# Mutating a helical minibinder against a globin-sensor domain

The target is a globin-sensor domain-containing protein from Phenylobacterium sp., possibly just one domain of the full protein. The site is mostly helical, mixing aromatic and aliphatic side chains with histidines and charged residues.

Target sequence: MDGADRMTDRAMRLAERVDLEGRLARFQIDGSTQTNLRQLKVLKGGGLETIVAHFYEYLHRFPETQTLLKGHDEDRLRHRQKEHWTHLFNCEFDRRYVHSCLLVGLAHYHARVSPHTYIAAYSFFQSELLRAAIKLHTPAEVEALAISIGKVIMLDMSIALNAYILDAVSMKP

The starting design is a 71-residue, three-helix minibinder: MPQTRREAREQERLQRELARATGTGDIERTLRAFQRLRRHVDRTLPPRELARYREAMGLDAFVIFHSLAHN

In silico complex, binder last:
Amino acid sequence: MDGADRMTDRAMRLAERVDLEGRLARFQIDGSTQTNLRQLKVLKGGGLETIVAHFYEYLHRFPETQTLLKGHDEDRLRHRQKEHWTHLFNCEFDRRYVHSCLLVGLAHYHARVSPHTYIAAYSFFQSELLRAAIKLHTPAEVEALAISIGKVIMLDMSIALNAYILDAVSMKP
Amino acid sequence: MPQTRREAREQERLQRELARATGTGDIERTLRAFQRLRRHVDRTLPPRELARYREAMGLDAFVIFHSLAHN
């Protein structure tokens, strides 16, 4: 029998503590952010699939990763990863979005994944998205895209890290 | 001290269980399978090997748990 304190329920309670509107304001995310990201060409072709494939190549630099992922349906994992980035760049930030971010953060926290590794994954995706923007857009377009990409990547990461921060206050090293 | 052959086989079993759990879409079951694997390697791998394995687990967790967050 599951315990009374499911991770989904904990994520919901943490989501109530996140001031999404205030967070969006502090990251300066507004309608122009969404307008800019609609122009991001990598999202409209096979380019996002290529970025996700590059992430898997990065993962496979560790032979242990190949062993760990053996038996997983990697095509399904890649598809879900692509869906995540697609959803994020649609800029529909609501309570479901916040709950999902916190659920990811709690899962990582309870899995004892270091925040350094979690942040490194976001750094990889930001770098690849910026590289794609530079390749596919004029220099005049790139500034607004780079700023908008950075804002939403940082928002996504900051909400997931709430789980680390809030639970870490109650835990000893 | 190197992992014994029995310990290596148990690690493989735990890895397969993680893959099965992920395939169900159940994030709670997947987390439990991940934690069992983590505890096993923490107990059985020598320090250098453990450090590499933990890094790999952290990177793999990103793709695994992001895939399950919307279930």

Structures and binding changes alike come from a model that evaluates predicted interfaces, so nothing here is measured. Each design makes one binder mutation in the running best, which is initially the starting design.

## 1. L59W

L59W is a far poorer predicted binder. In helix 3, binder Leu59 rests against the target's Tyr58, Leu59, Phe62 and Thr117. With tryptophan the model cannot place the binder reliably, probably because the indole overfills a space that suits leucine.

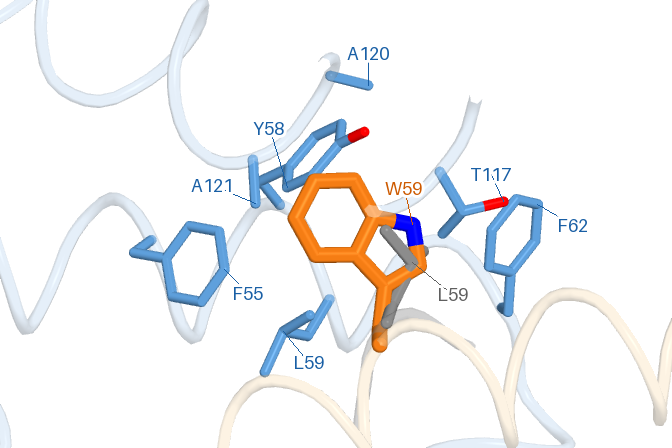
L59W overlaid on the earlier pose near target Tyr58, Leu59, Phe62 and Thr117, with the old side chain gray, the new one orange and target residues blue. Only one of the repeated predictions is pictured each time, with dashes for its possible hydrogen bonds; only those that persist from model to model count as bonds in the text.

## 2. F34R

With F34R, the design ranks far lower. Binder Phe34, in helix 2, lies against target Ala111, and the arginine variant has no dependable binding arrangement. A methyl group offers a charge nothing to pair with, and the ring may also help hold the binder's helices together.

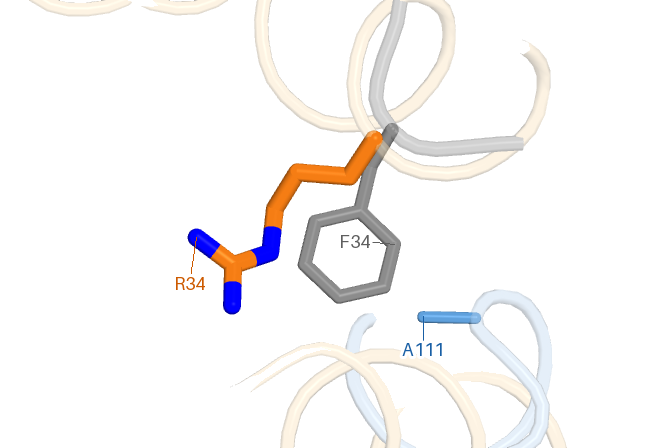
F34R overlaid on the earlier pose beside target Ala111.

## 3. D42Y

D42Y leaves the ranking essentially unchanged and is not kept. Binder Asp42 in helix 2 only grazes target Arg112, and tyrosine finds no lasting partner. Elsewhere, binder His66 gains packing on target Tyr122, while binder Arg38 loses its hydrogen bond to the target Arg112 backbone and binder Phe62 leaves target Trp85. Position 42 looks peripheral.

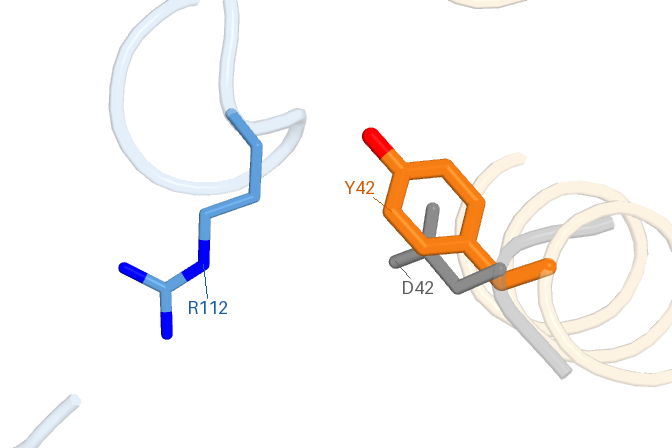
D42Y and target Arg112.

## 4. A61R

A61R brings a large predicted loss. Binder Ala61, in helix 3, just brushes target His108 and Val113, yet with arginine the complex becomes uncertain. Sparse contact need not mean spare room: a long, charged side chain probably cannot fit here.

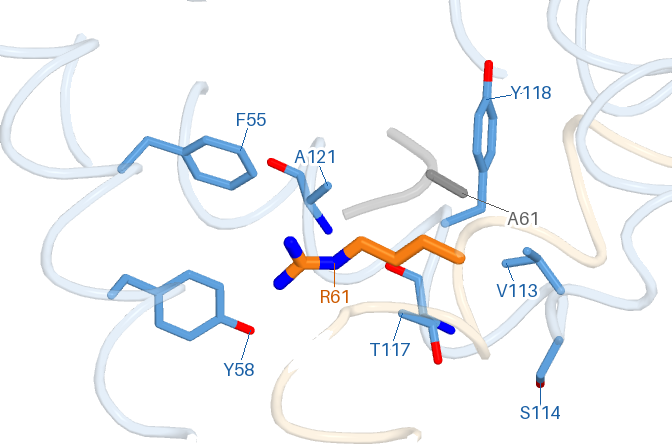
A61R overlaid on the earlier pose near target Val113, Ser114, Thr117 and Tyr118.

## 5. F62P

The F62P design ranks far worse. Binder Phe62 reaches from helix 3 into a largely aromatic pocket of target Phe55, Gln81, Trp85, Tyr118, Ala121, Tyr122 and Phe125, while its backbone hydrogen-bonds to target His108. Proline yields no convincing complex. It lacks an amide hydrogen and restricts the backbone, so it may distort the helix as well as vacate the pocket.

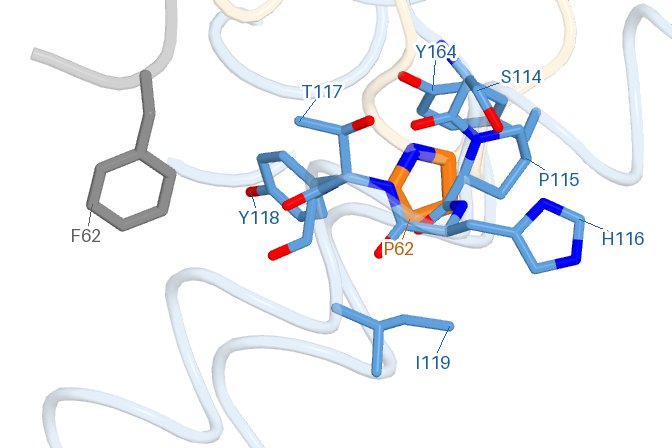
F62P overlaid on the earlier pose near target Ser114, Thr117 and Tyr118.

## 6. Y53M

Y53M is a better predicted binder and becomes the running best. In helix 3, methionine packs on target Glu64 and Leu68, just as tyrosine did. The new contacts come from binder Gln15 in helix 1, which hydrogen-bonds to the target Thr67 backbone and touches target Leu68. A slimmer, more flexible side chain may let helix 1 settle closer.

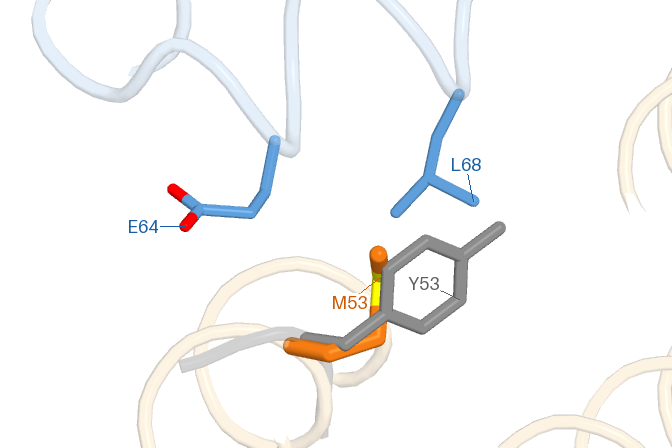
Y53M with target Glu64 and Leu68.

## 7. L31W

Adding L31W gives a much poorer predicted binder. Binder Leu31, in helix 2, nestles against target Met7, His110 and Ala111, whereas the tryptophan variant cannot be positioned with confidence. Both residues are hydrophobic, so size and shape are the likely problem.

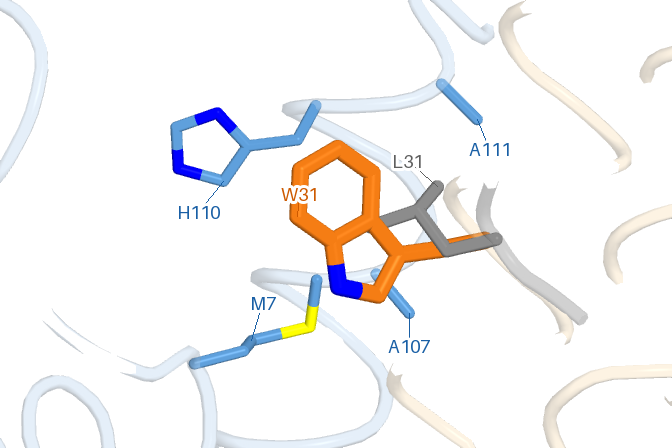
L31W with target Met7, Ala107, His110 and Ala111.

## 8. F62I

F62I ranks about level with the running best, so phenylalanine stays. Isoleucine keeps target Tyr118 and Ala121 and adds Thr117, but gives up Phe55, Trp85, Tyr122 and Phe125. The backbones of binder Ala61 and Ile62 gain hydrogen bonds to target His108, while binder Ser67 loses its bond to target Arg80. Taken with F62P, this suggests that a hydrophobic residue compatible with the helix matters more than the ring itself.

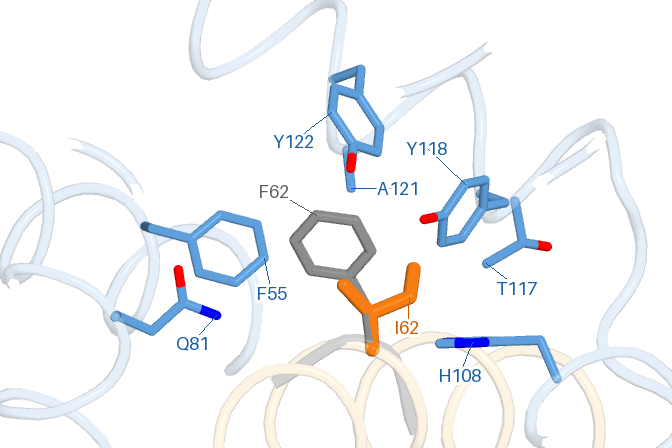
F62I with target Phe55, His108, Thr117, Tyr118, Ala121 and Tyr122.

## 9. T22Y

There is no clear predicted gain or loss from T22Y, and it is set aside. Binder Thr22 in helix 1 touches and hydrogen-bonds to target His72; tyrosine instead lies against target Leu69 and Leu77. Binder Leu18 and Phe34 pick up target Leu68, and binder Met53 picks up target Thr65. Meanwhile binder Gln15, Leu18 and Ala19 lose their contacts with target Thr67, His72 and Gly71, respectively. The exchanges appear to cancel.

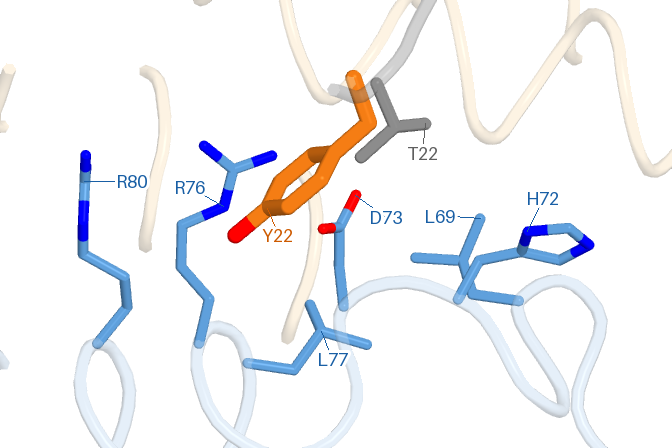
T22Y with target Leu69, His72, Arg76 and Leu77.

## 10. V63Q

V63Q ranks much lower. Binder Val63, in helix 3, sits against target Phe55, Tyr56 and Leu59, and glutamine leaves the binder's placement unresolved. Burying a longer, polar side chain on this greasy surface would probably strip water from the amide without replacing its hydrogen bonds.

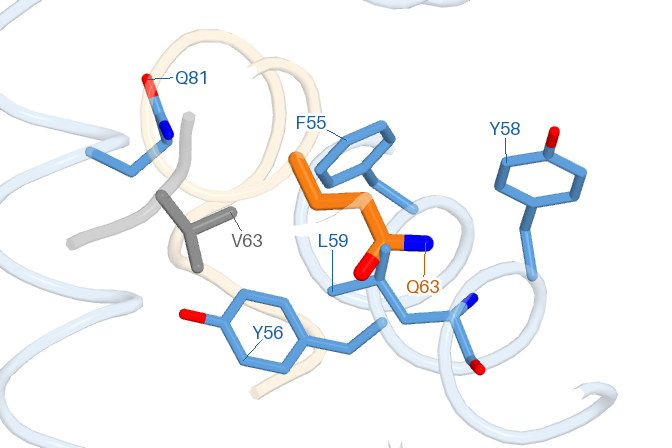
V63Q overlaid on the earlier pose near target Phe55, Tyr56 and Leu59.

## 11. G23W

A large predicted loss follows G23W. Binder Gly23, at the end of helix 1, hydrogen-bonds through its backbone to target Arg76. No trustworthy complex emerges with tryptophan. Glycine allows close approach and unusual backbone angles, and either could matter here.

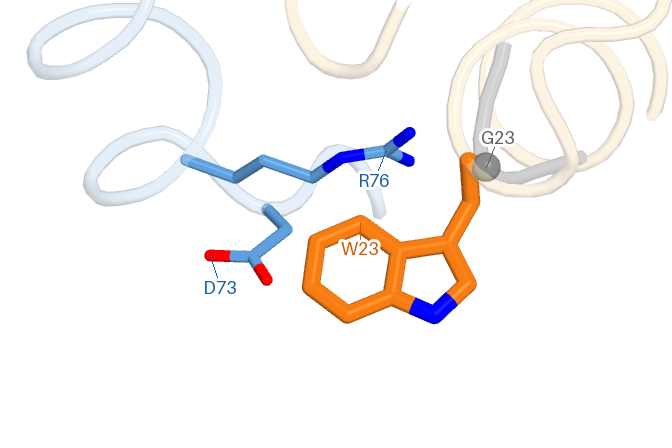
G23W overlaid on the earlier pose near target Asp73 and Arg76.

## 12. G25F

G25F makes a far poorer predicted binder. Binder Gly25, in the loop between helices 1 and 2, makes only glancing contact with target Arg76, and the phenylalanine variant finds no reliable fit. So slight a contact does not explain the result; the turn itself may need glycine.

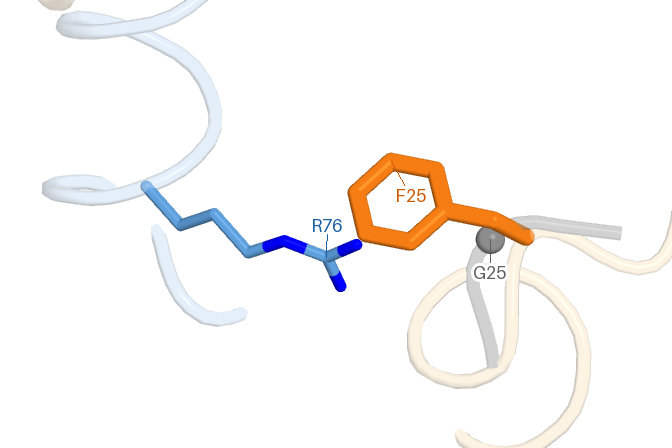
G25F overlaid on the earlier pose beside target Arg76.

## 13. D60L

With D60L, the design ranks far higher and becomes the running best. Binder Asp60 in helix 3 holds a carboxylate against target Thr65, Leu68 and Leu69, with no salt bridge to the target. Leucine keeps the contacts with Leu68 and Leu69, and binder Ile64 now reaches target Leu77.

The predicted gain comes even though binder Gln15 loses its hydrogen bond to target Thr67, and binder Leu18 and Thr22 lose, respectively, packing and a hydrogen bond with target His72. The likely benefit is that a nonpolar patch now meets a nonpolar partner, without the cost of partly burying a charge.

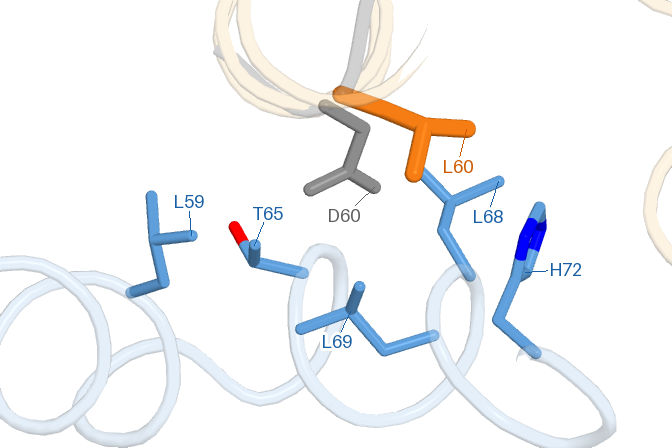
D60L with target Thr65, Leu68, Leu69 and His72.

## 14. N71H

N71H ranks about the same and is not carried forward. Asn71, the binder's C-terminal residue, hydrogen-bonds to target Ser100, while histidine makes no persistent contact. A bond at a presumably mobile chain end seems to contribute little.

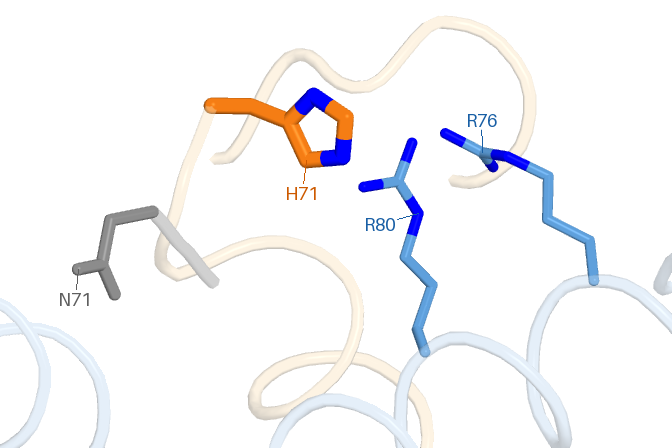
N71H near target Arg76 and Arg80, with the old binder overlaid on the new pose.

## 15. H66I

The ranking hardly moves with H66I, so histidine remains. Binder His66 in helix 3 packs on target His84, Val104 and Tyr118 and hydrogen-bonds to Tyr122. Isoleucine retains only His84 and Val104. The tyrosine contacts may be dispensable, or easier burial of isoleucine may offset their loss.

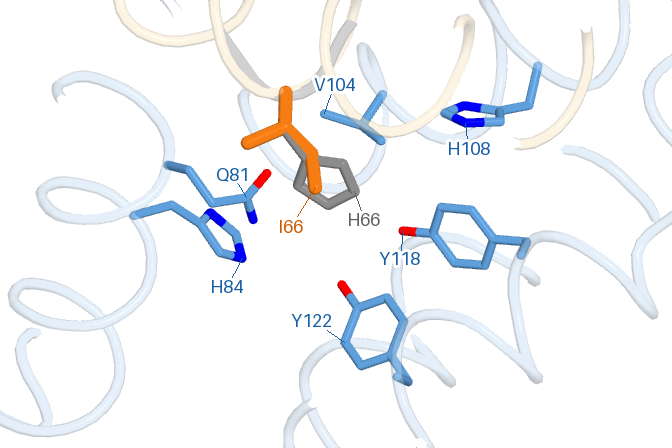
H66I with target His84, Val104, Tyr118 and Tyr122.

## What the predictions favor

The best design overall carries Y53M and D60L. It is a far better predicted binder than the starting design, and its interface is modelled with confidence.

Final sequence: MPQTRREAREQERLQRELARATGTGDIERTLRAFQRLRRHVDRTLPPRELARMREAMGLLAFVIFHSLAHN

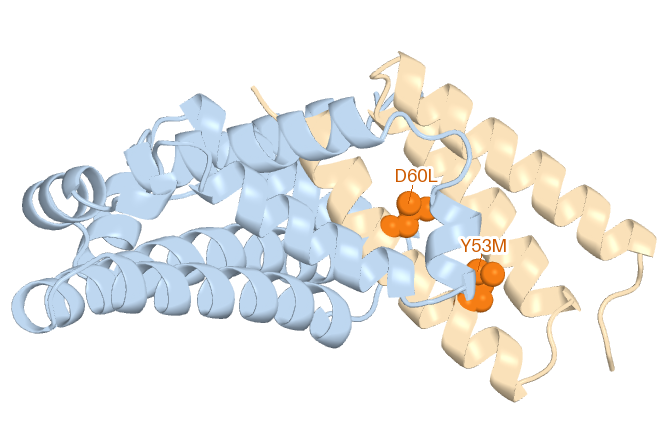
The final complex, with the target pale blue, the binder pale orange and the Y53M and D60L side chains as orange spheres.

Helix 3 carries most of the interface, and the predictions favor nonpolar side chains of fitting size along it. They prefer methionine to tyrosine at binder position 53 and, most strongly, leucine to aspartate at 60, both facing target Leu68. Binder Leu59 and Val63 suit the surface around target Leu59 and Phe55. Position 62 accepts phenylalanine or isoleucine in the aromatic pocket, and 66 accepts histidine or isoleucine. In helix 2, binder Leu31 and Phe34 provide a second hydrophobic contact area around target Ala111. The substitutions tried at 22, 42 and 71 make little difference.

The predictions argue against tryptophan at binder positions 31 and 59, arginine at 34 and 61, glutamine at 63, proline at 62, and large aromatics in place of Gly23 or Gly25. They favor keeping those small residues small and covering the target's hydrophobic surface with closely fitting nonpolar side chains, even at the cost of hydrogen bonds at the rim.